Minibinder designs against a RusA family endodeoxyribonuclease

The starting design is a 73-residue minibinder that lays four β-strands against a largely β-sheet face of its target, a RusA family crossover junction endodeoxyribonuclease from Solobacterium. All structures here are predictions, and every effect on binding is computed from them rather than measured.

Target sequence: MIITIPGEPKGKGRPRFTKRGFTYTPKDTADYEKKVRFCTQESLPIGYEPTETALKAQILAYFPIPKSFSKQKQRDAIACKLLPTVKPDSDNIAKIILDSLNGLAFLDDKQVTELYVYKAYDDNPRVVVRLSEASKESHQ

Starting design: DLIKRLAKELFKEFLKEHPSLKLEDFNYRKQDFPDFTIAEFAPDPKKSITEKYHVVYVFDLDDKLIEYKINKQ

Folding the sequences together gives this model.
Amino acid sequence: MIITIPGEPKGKGRPRFTKRGFTYTPKDTADYEKKVRFCTQESLPIGYEPTETALKAQILAYFPIPKSFSKQKQRDAIACKLLPTVKPDSDNIAKIILDSLNGLAFLDDKQVTELYVYKAYDDNPRVVVRLSEASKESHQ
Amino acid sequence: DLIKRLAKELFKEFLKEHPSLKLEDFNYRKQDFPDFTIAEFAPDPKKSITEKYHVVYVFDLDDKLIEYKINKQ
Repeated sequence: MIITIPGEPKGKGRPRFTKRGFTYTPKDTADYEKKVRFCTQESLPIGYEPTETALKAQILAYFPIPKSFSKQKQRDAIACKLLPTVKPDSDNIAKIILDSLNGLAFLDDKQVTELYVYKAYDDNPRVVVRLSEASKESHQ
Repeated sequence: DLIKRLAKELFKEFLKEHPSLKLEDFNYRKQDFPDFTIAEFAPDPKKSITEKYHVVYVFDLDDKLIEYKINKQ
């Protein structure tokens, strides 16, 4: 199963503090969760029923290449020689993606026994998620 | 790169159903994992494209296509 979520990668949000001490829950995080669920539902086959099988998840998070990068840094970013060291963190990306898939692509994210998260730069910011059976044997 | 060539051949077959789109309107990307490779075509943000498709191809370690997904934005 392959799910593509267009747009800049987001992570699971927490309440944030302003310089004036107010807290808020980021609305863009909540909107991103809705987008992930929408993209997931569009990726499901008609009549799809999630199972309880052990799953492998690969999450490719493509970040926008900053326009402030030199030409060489932009080429290095495209070539994966320069990787994004910015927020959101890999664990927060995984959390927002997997939480959004609950009850849609799988019954419970505890089924994900192998998780790969890759942050990279790309000209087209997006998240690509692949789900596959974790115990898919090579021949025994 | 064999995967790039295979993915381009598959994507050219897809494009036959979309005559307003050209291969040059899309950027190619490949990511390797221990047990498969993901190859993608995504719209070039610098191009004016009437239909925005993200196409993903998955190849196993024997360079066989095992999964694909076509997404319209």

In the middle of the interface, the binder's Phe33, Phe36 and Ile38 cover the target's Gln58 and Leu60, while its Val56 and Val58 rest on the target's Ile2. Salt bridges surround this patch, joining binder Arg29, Asp35, Glu40 and Glu67 to target Asp122, Lys56, Arg126 and Arg130, respectively. The binder's fourth strand runs along the target's N-terminal strand. Each design below is made from, and compared with, the working design, meaning the best one so far.

Design 1. N71Q raises predicted affinity sharply. On the binder's fourth strand, Asn71 hydrogen-bonds to the target's Thr4. Gln71 packs against Thr4, bonds to its backbone and also reaches Ser43 on a target helix, whose backbone now bonds to binder Lys69. The extra methylene probably lets the amide span the gap between strand and helix. This becomes the working design.

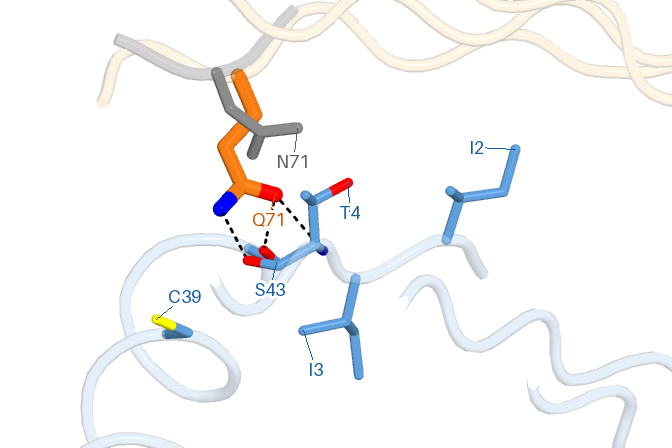
N71Q beside target Ile2, Thr4 and Ser43, with the old side chain in gray, the new one in orange and target residues in blue. Only one of the repeated predictions is pictured each time, with dashes for its possible hydrogen bonds; the description keeps to bonds found in a majority of the models.

Design 2. With A42T, computed binding goes down a long way. Ala42, on the binder's second strand, touches the target's Asn124, and threonine contacts Arg126 as well. Farther off, binder Lys69 and Gln71 lose their bonds to target Ser43. A branched side chain may crowd this spot enough to shift the binder.

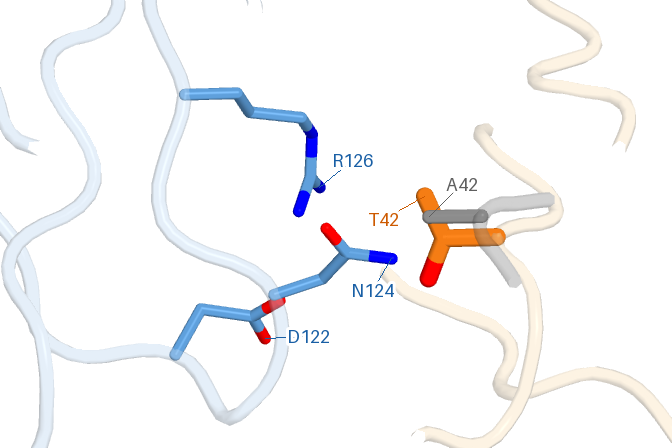
A42T with target Asp122, Asn124 and Arg126.

Design 3. Q31K/Y68W brings a rise in predicted affinity. Gln31, on the binder's first strand, only grazes the target's Leu60 and Tyr62, whereas Lys31 packs against Tyr118, and binder Phe33 gains contact with target Tyr116. Lysine's long aliphatic stem is well suited to lying on an aromatic ring. Position 68 hardly reaches target Ile2 with either side chain. The contacts point to Lys31, although this design alone cannot separate the substitutions. Both enter the working design.

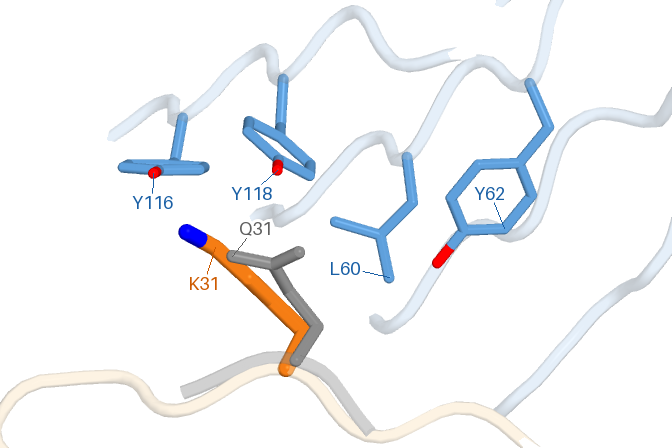
Q31K with target Leu60, Tyr62, Tyr116 and Tyr118.

Design 4. Computed binding goes down steeply with V58I. In the working design, Val58 on the third strand leans on the target's Arg130. Isoleucine keeps that contact and adds Ile2, but across the interface binder Arg29 comes off target Tyr62. The likely reading is that the added carbon tilts two closely fitted sheets, though the local contacts show no obvious fault.

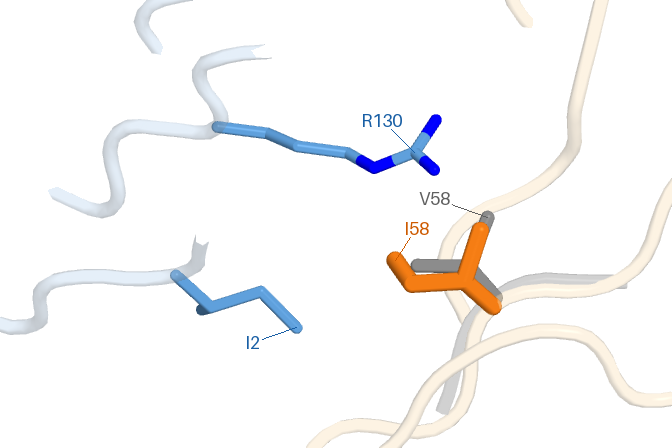
V58I with target Ile2 and Arg130.

Design 5. F36Q leaves predicted affinity about where it was. Phe36, on the second strand, packs against the target's Gln58 and Arg130, and glutamine hydrogen-bonds to them instead. Polar contacts apparently can stand in for the ring here, but the working design keeps Phe36.

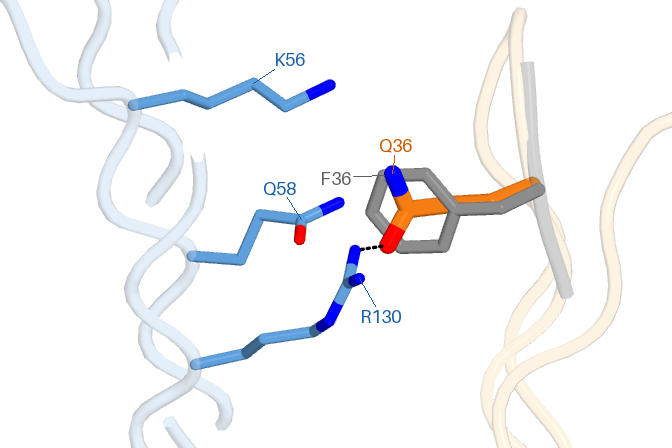
F36Q with target Lys56, Gln58 and Arg130.

Design 6. A42P causes a large fall in predicted affinity. Like threonine, proline adds target Arg126 to alanine's contact with Asn124. Binder Arg29 gains a salt bridge to Asp123 but loses Tyr62 and the backbone of Tyr121, and binder Lys69 loses its bond to Ser43. Proline also lacks the backbone NH that a strand uses for pairing, but bulk is the simpler explanation, since it covers both substitutions.

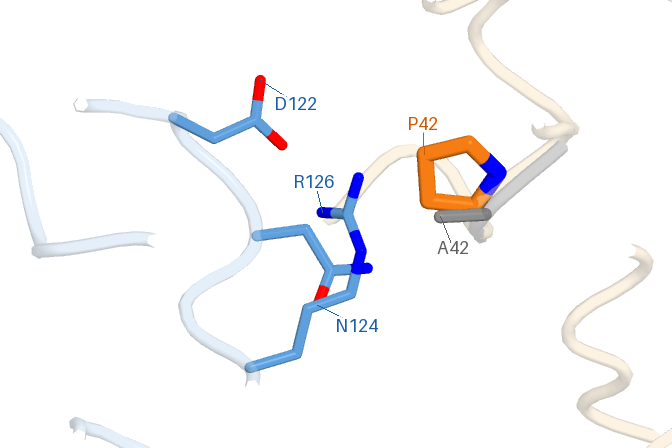
A42P with target Asp122, Asn124 and Arg126.

Design 7. Q71Y sends computed binding far down. Tyrosine packs on the target's Thr4 and Pro6, giving up the glutamine's hydrogen bonds to the Thr4 backbone and Ser43. Ring packing seems a poor exchange for a flexible amide that reaches those polar groups.

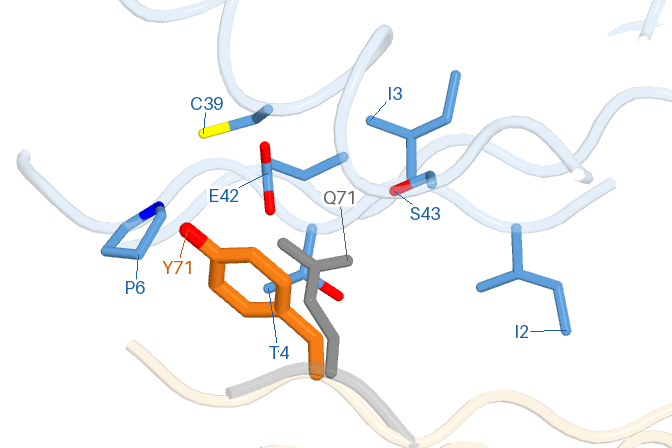
Q71Y with target Thr4, Pro6 and Ser43.

Design 8. Under I66R/E67Q, predicted affinity falls heavily, and the model cannot place the binder reliably. Before the change, Ile66 only brushes the target's Arg130, while Glu67 forms a salt bridge with it, packs on Ile2 and bonds to the Met1 backbone. Removing the acid and adding a positive charge near Arg130 could turn attraction into repulsion, but the share of each substitution is unknown.

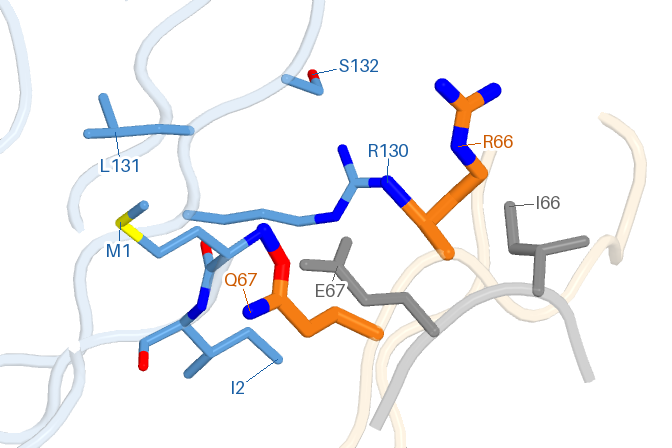
I66R/E67Q with target Met1, Ile2 and Arg130.

Design 9. A42V/K69L lowers predicted affinity greatly. Valine reaches target Arg126, as the other larger residues at 42 do, and binder Arg29 again trades Tyr62 and the Tyr121 backbone for Asp123. On the fourth strand, leucine keeps the lysine's packing on target Ile2 but loses all contact with Ser43. Either substitution could account for the result.

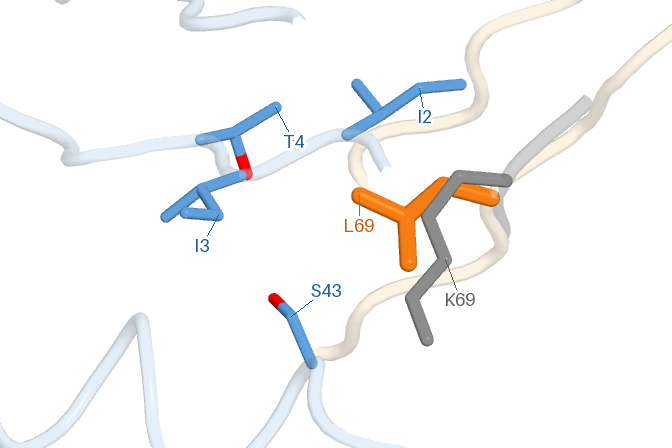
K69L with target Ile2, Thr4 and Ser43.

Design 10. For Q73Y, computed binding goes down by a wide margin. The binder's last residue rests on the target's Pro6, and tyrosine keeps that contact while bonding to Asn124. Binder His54 also gains bonds to Thr4 and Arg126, but Lys69 and Gln71 lose theirs to Ser43. The new contacts may draw the end of the strand away from the target helix.

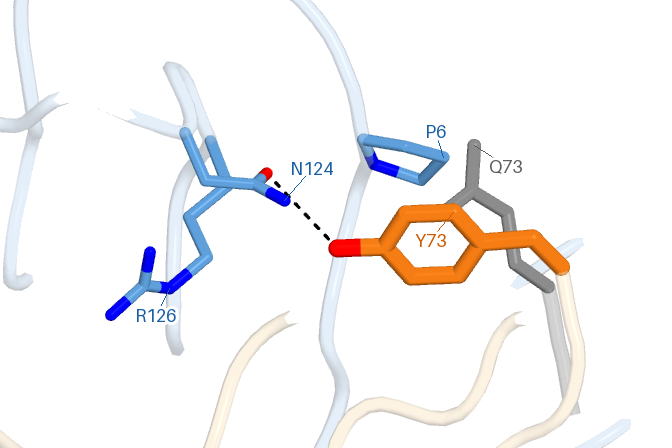
Q73Y with target Pro6, Asn124 and Arg126.

Design 11. W68Y makes no appreciable difference to computed binding. Neither ring has more than a glancing contact with the target's Ile2. Because this restores the original tyrosine while retaining Lys31, it suggests that Q31K supplies the gain in design 3. Trp68 stays in the working design.

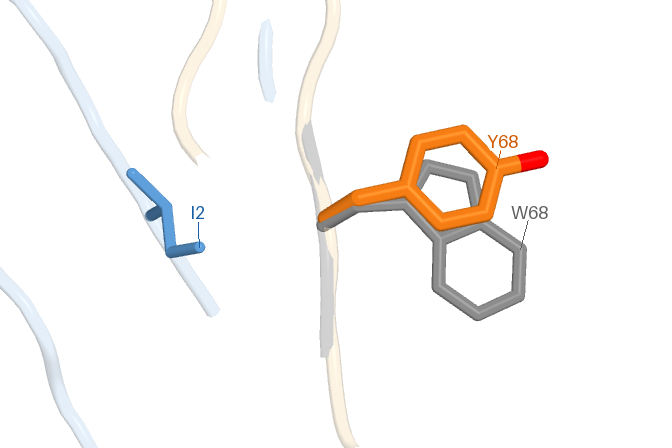
W68Y with target Ile2.

Design 12. Predicted affinity falls a long way with K69M, and no dependable binding position emerges. Lys69 lays its stem on the target's Ile2 and hydrogen-bonds to the Ser43 backbone. Methionine offers a similar stem without the terminal amine, so that charged, bond-donating tip is probably what matters, in keeping with the leucine in design 9.

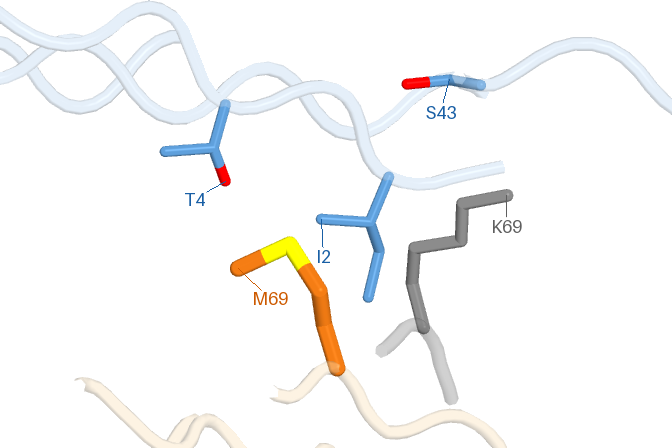
K69M with target Ile2, Thr4 and Ser43.

Design 13. E40I/V56Y takes computed binding down sharply. Isoleucine on the second strand still packs on the target's Tyr62 but forfeits the glutamate's hydrogen bond to it and the salt bridge to Arg126. On the third strand, Tyr56 leaves the valine's partner, Ile2, for Thr4, Val128 and a bond to Arg126, while binder Ile38 lifts off Leu60. Lost charge pairing and added bulk are both plausible causes.

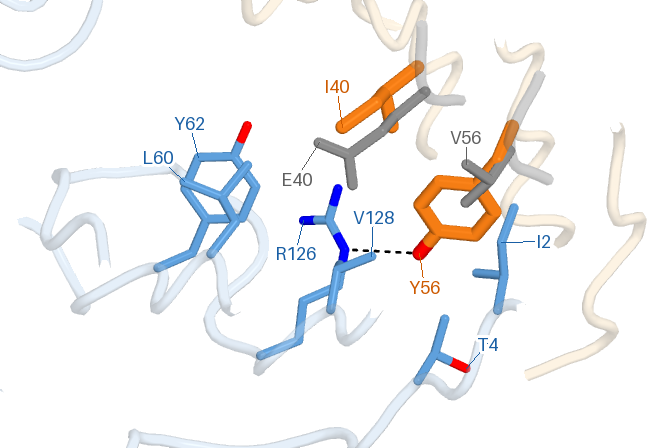
E40I/V56Y with target Ile2, Thr4, Tyr62, Arg126 and Val128.

Design 14. With V56H, predicted affinity falls. Histidine keeps the contact with target Ile2 and adds Val128, yet binder Ile38 again leaves Leu60, and Glu40 loses its hydrogen bond to Tyr62. A ring in this central position may prop the sheets apart, and a polar one is a poor match for its nonpolar neighbors.

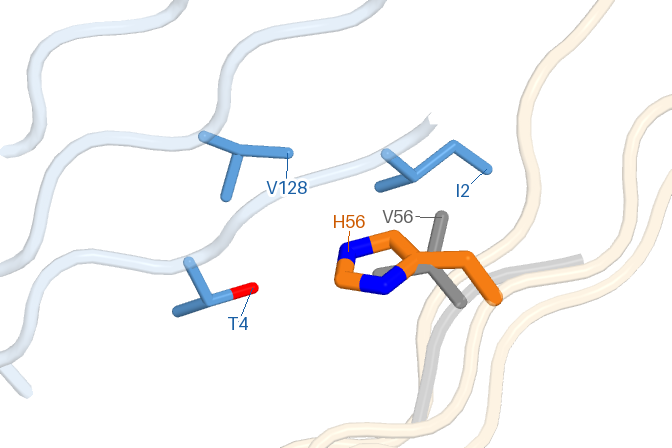
V56H with target Ile2, Thr4 and Val128.

Design 15. Computed binding goes down with F36W/P45A. Tryptophan meets the same target residues as phenylalanine, Gln58 and Arg130, while binder Phe33 loses Tyr116. In the loop after the second strand, alanine retains little of the proline's packing on target Asp123. The larger ring, the looser loop or both may be responsible.

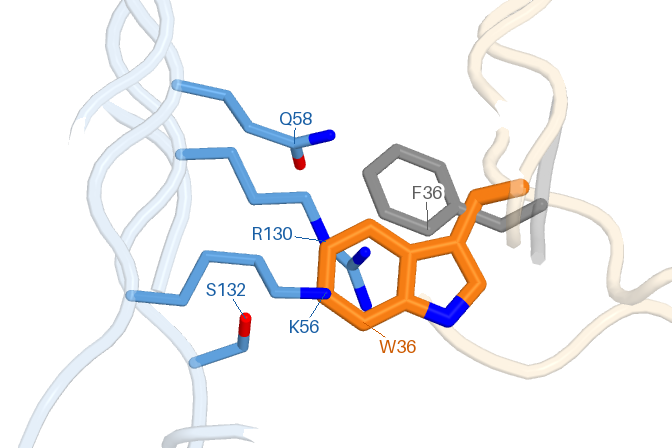
F36W with target Lys56, Gln58 and Arg130.

Design 16. P45N/V56K produces a steep fall in predicted affinity and leaves the binder's placement uncertain. It replaces the proline that rests on target Asp123 and the valine that rests on Ile2. Lysine would bring a long, charged side chain into a nonpolar site near target Arg126, a likely problem given the other substitutions at 56, though Asn45 may contribute.

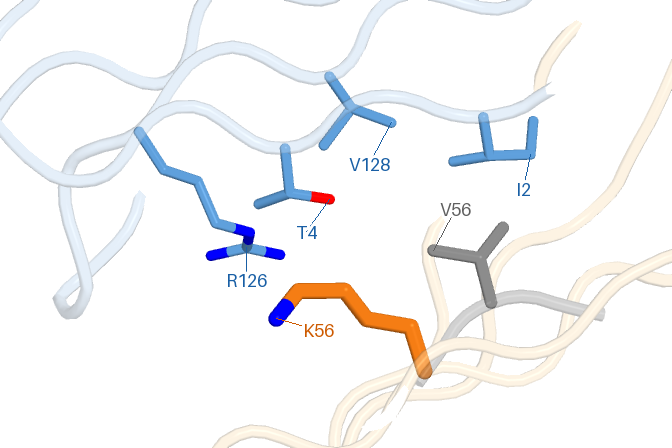
V56K with target Ile2, Thr4, Arg126 and Val128.

Design 17. R29D drives computed binding far down, with no convincing complex predicted. Arg29, on the first strand, packs on the target's Tyr62, bonds to the Tyr121 backbone and pairs with Asp122, despite having the like-charged Arg126 nearby. Aspartate is presumably too short to replace those contacts, and it would face the acidic Asp122 and Asp123.

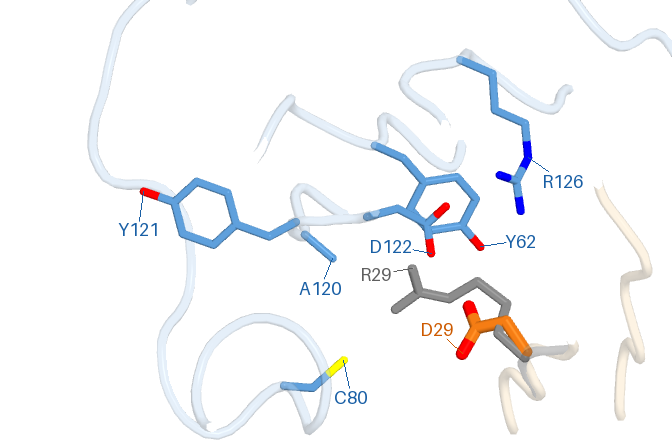
R29D laid onto the earlier design's pose, with target Tyr62, Tyr121, Asp122 and Arg126.

Design 18. Predicted affinity falls sharply for K69D/Q73M, and again the binder finds no reliable seat. Aspartate has neither the lysine's reach over target Ile2 nor a donor for the Ser43 backbone, which fits the earlier results at 69. Methionine replaces the glutamine on target Pro6, and its own effect cannot be separated.

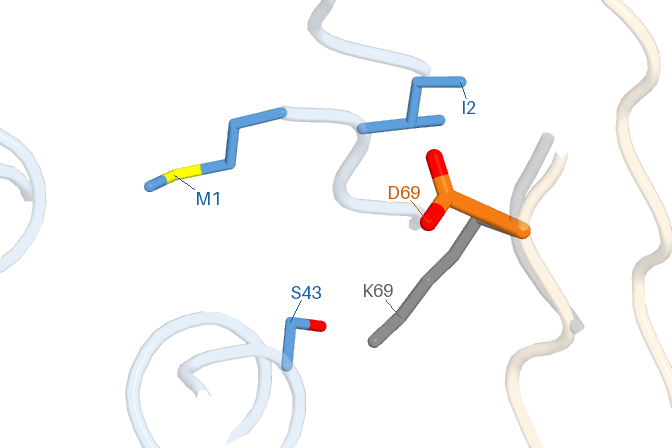
K69D laid onto the earlier design's pose, with target Met1, Ile2 and Ser43.

Design 19. With F36N, computed binding goes up. Asparagine exchanges the ring's packing on target Gln58 and Arg130 for a hydrogen bond to Gln58. Around it, binder Pro34 settles on Tyr116 and Ile38 on Gln58. Since the longer glutamine makes no difference, polarity alone is an unlikely explanation; the short side chain probably lets its neighbors come closer. F36N joins the working design.

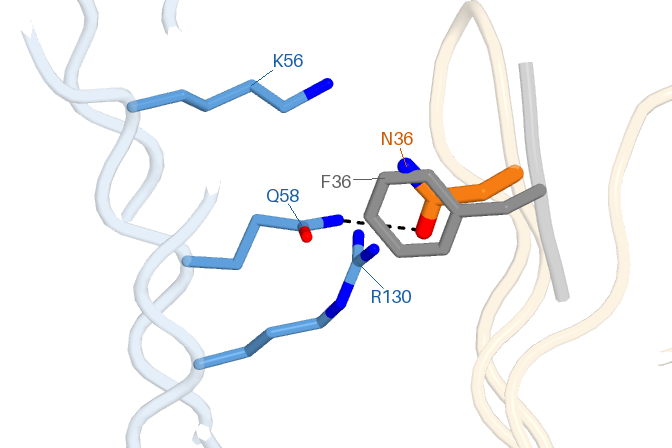
F36N with target Lys56, Gln58 and Arg130.

Design 19 is the best overall. It carries Q31K/F36N/Y68W/N71Q, its interface is modelled with confidence, and its predicted affinity is far above that of the starting design. In this model Gln71 still bonds to the target's Thr4 backbone, but only Lys69 bonds to Ser43.

Final design: DLIKRLAKELFKEFLKEHPSLKLEDFNYRKKDFPDNTIAEFAPDPKKSITEKYHVVYVFDLDDKLIEWKIQKQ

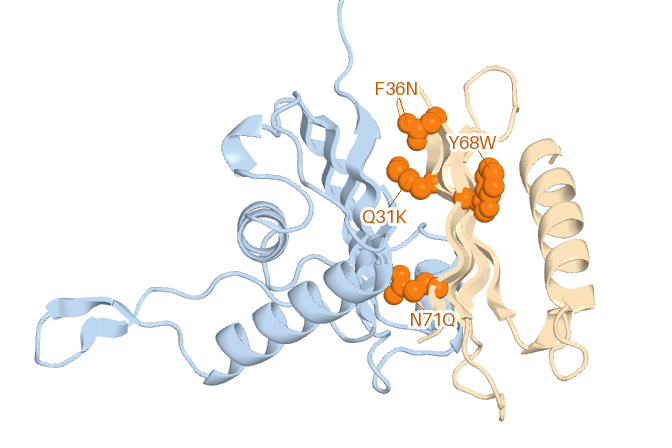
The whole final complex, with the target in pale blue, the binder in pale orange and the side chains that differ from the start as orange spheres.

On this target, the predictions favor a close-fitting sheet with a compact center and long polar side chains at its edges. In the center, they favor valine at binder positions 56 and 58, over target Ile2 and Arg130, and alanine at 42, beside Asn124. Phe33 and Ile38 cover the target's Leu60 throughout the successive working designs, and a short amide at 36 suits Gln58. At the edges, the binder does best with arginine at 29 for Tyr62, Tyr121 and Asp122, lysine at 31 for Tyr118, lysine at 69 for Ile2 and Ser43, and glutamine at 71 for Thr4. Glu40 and Glu67, facing target Arg126 and Arg130, and Pro45, on Asp123, also look worth keeping, although they change only alongside other substitutions. Position 68 accepts either tyrosine or tryptophan.

The predictions disfavor extra bulk at 42, 56 and 58, tyrosine at 71 or 73, an acid at 29 and loss of the amine at 69. A new contact is not enough in itself, since several side chains that touch more of the target lower computed binding while established contacts disappear elsewhere.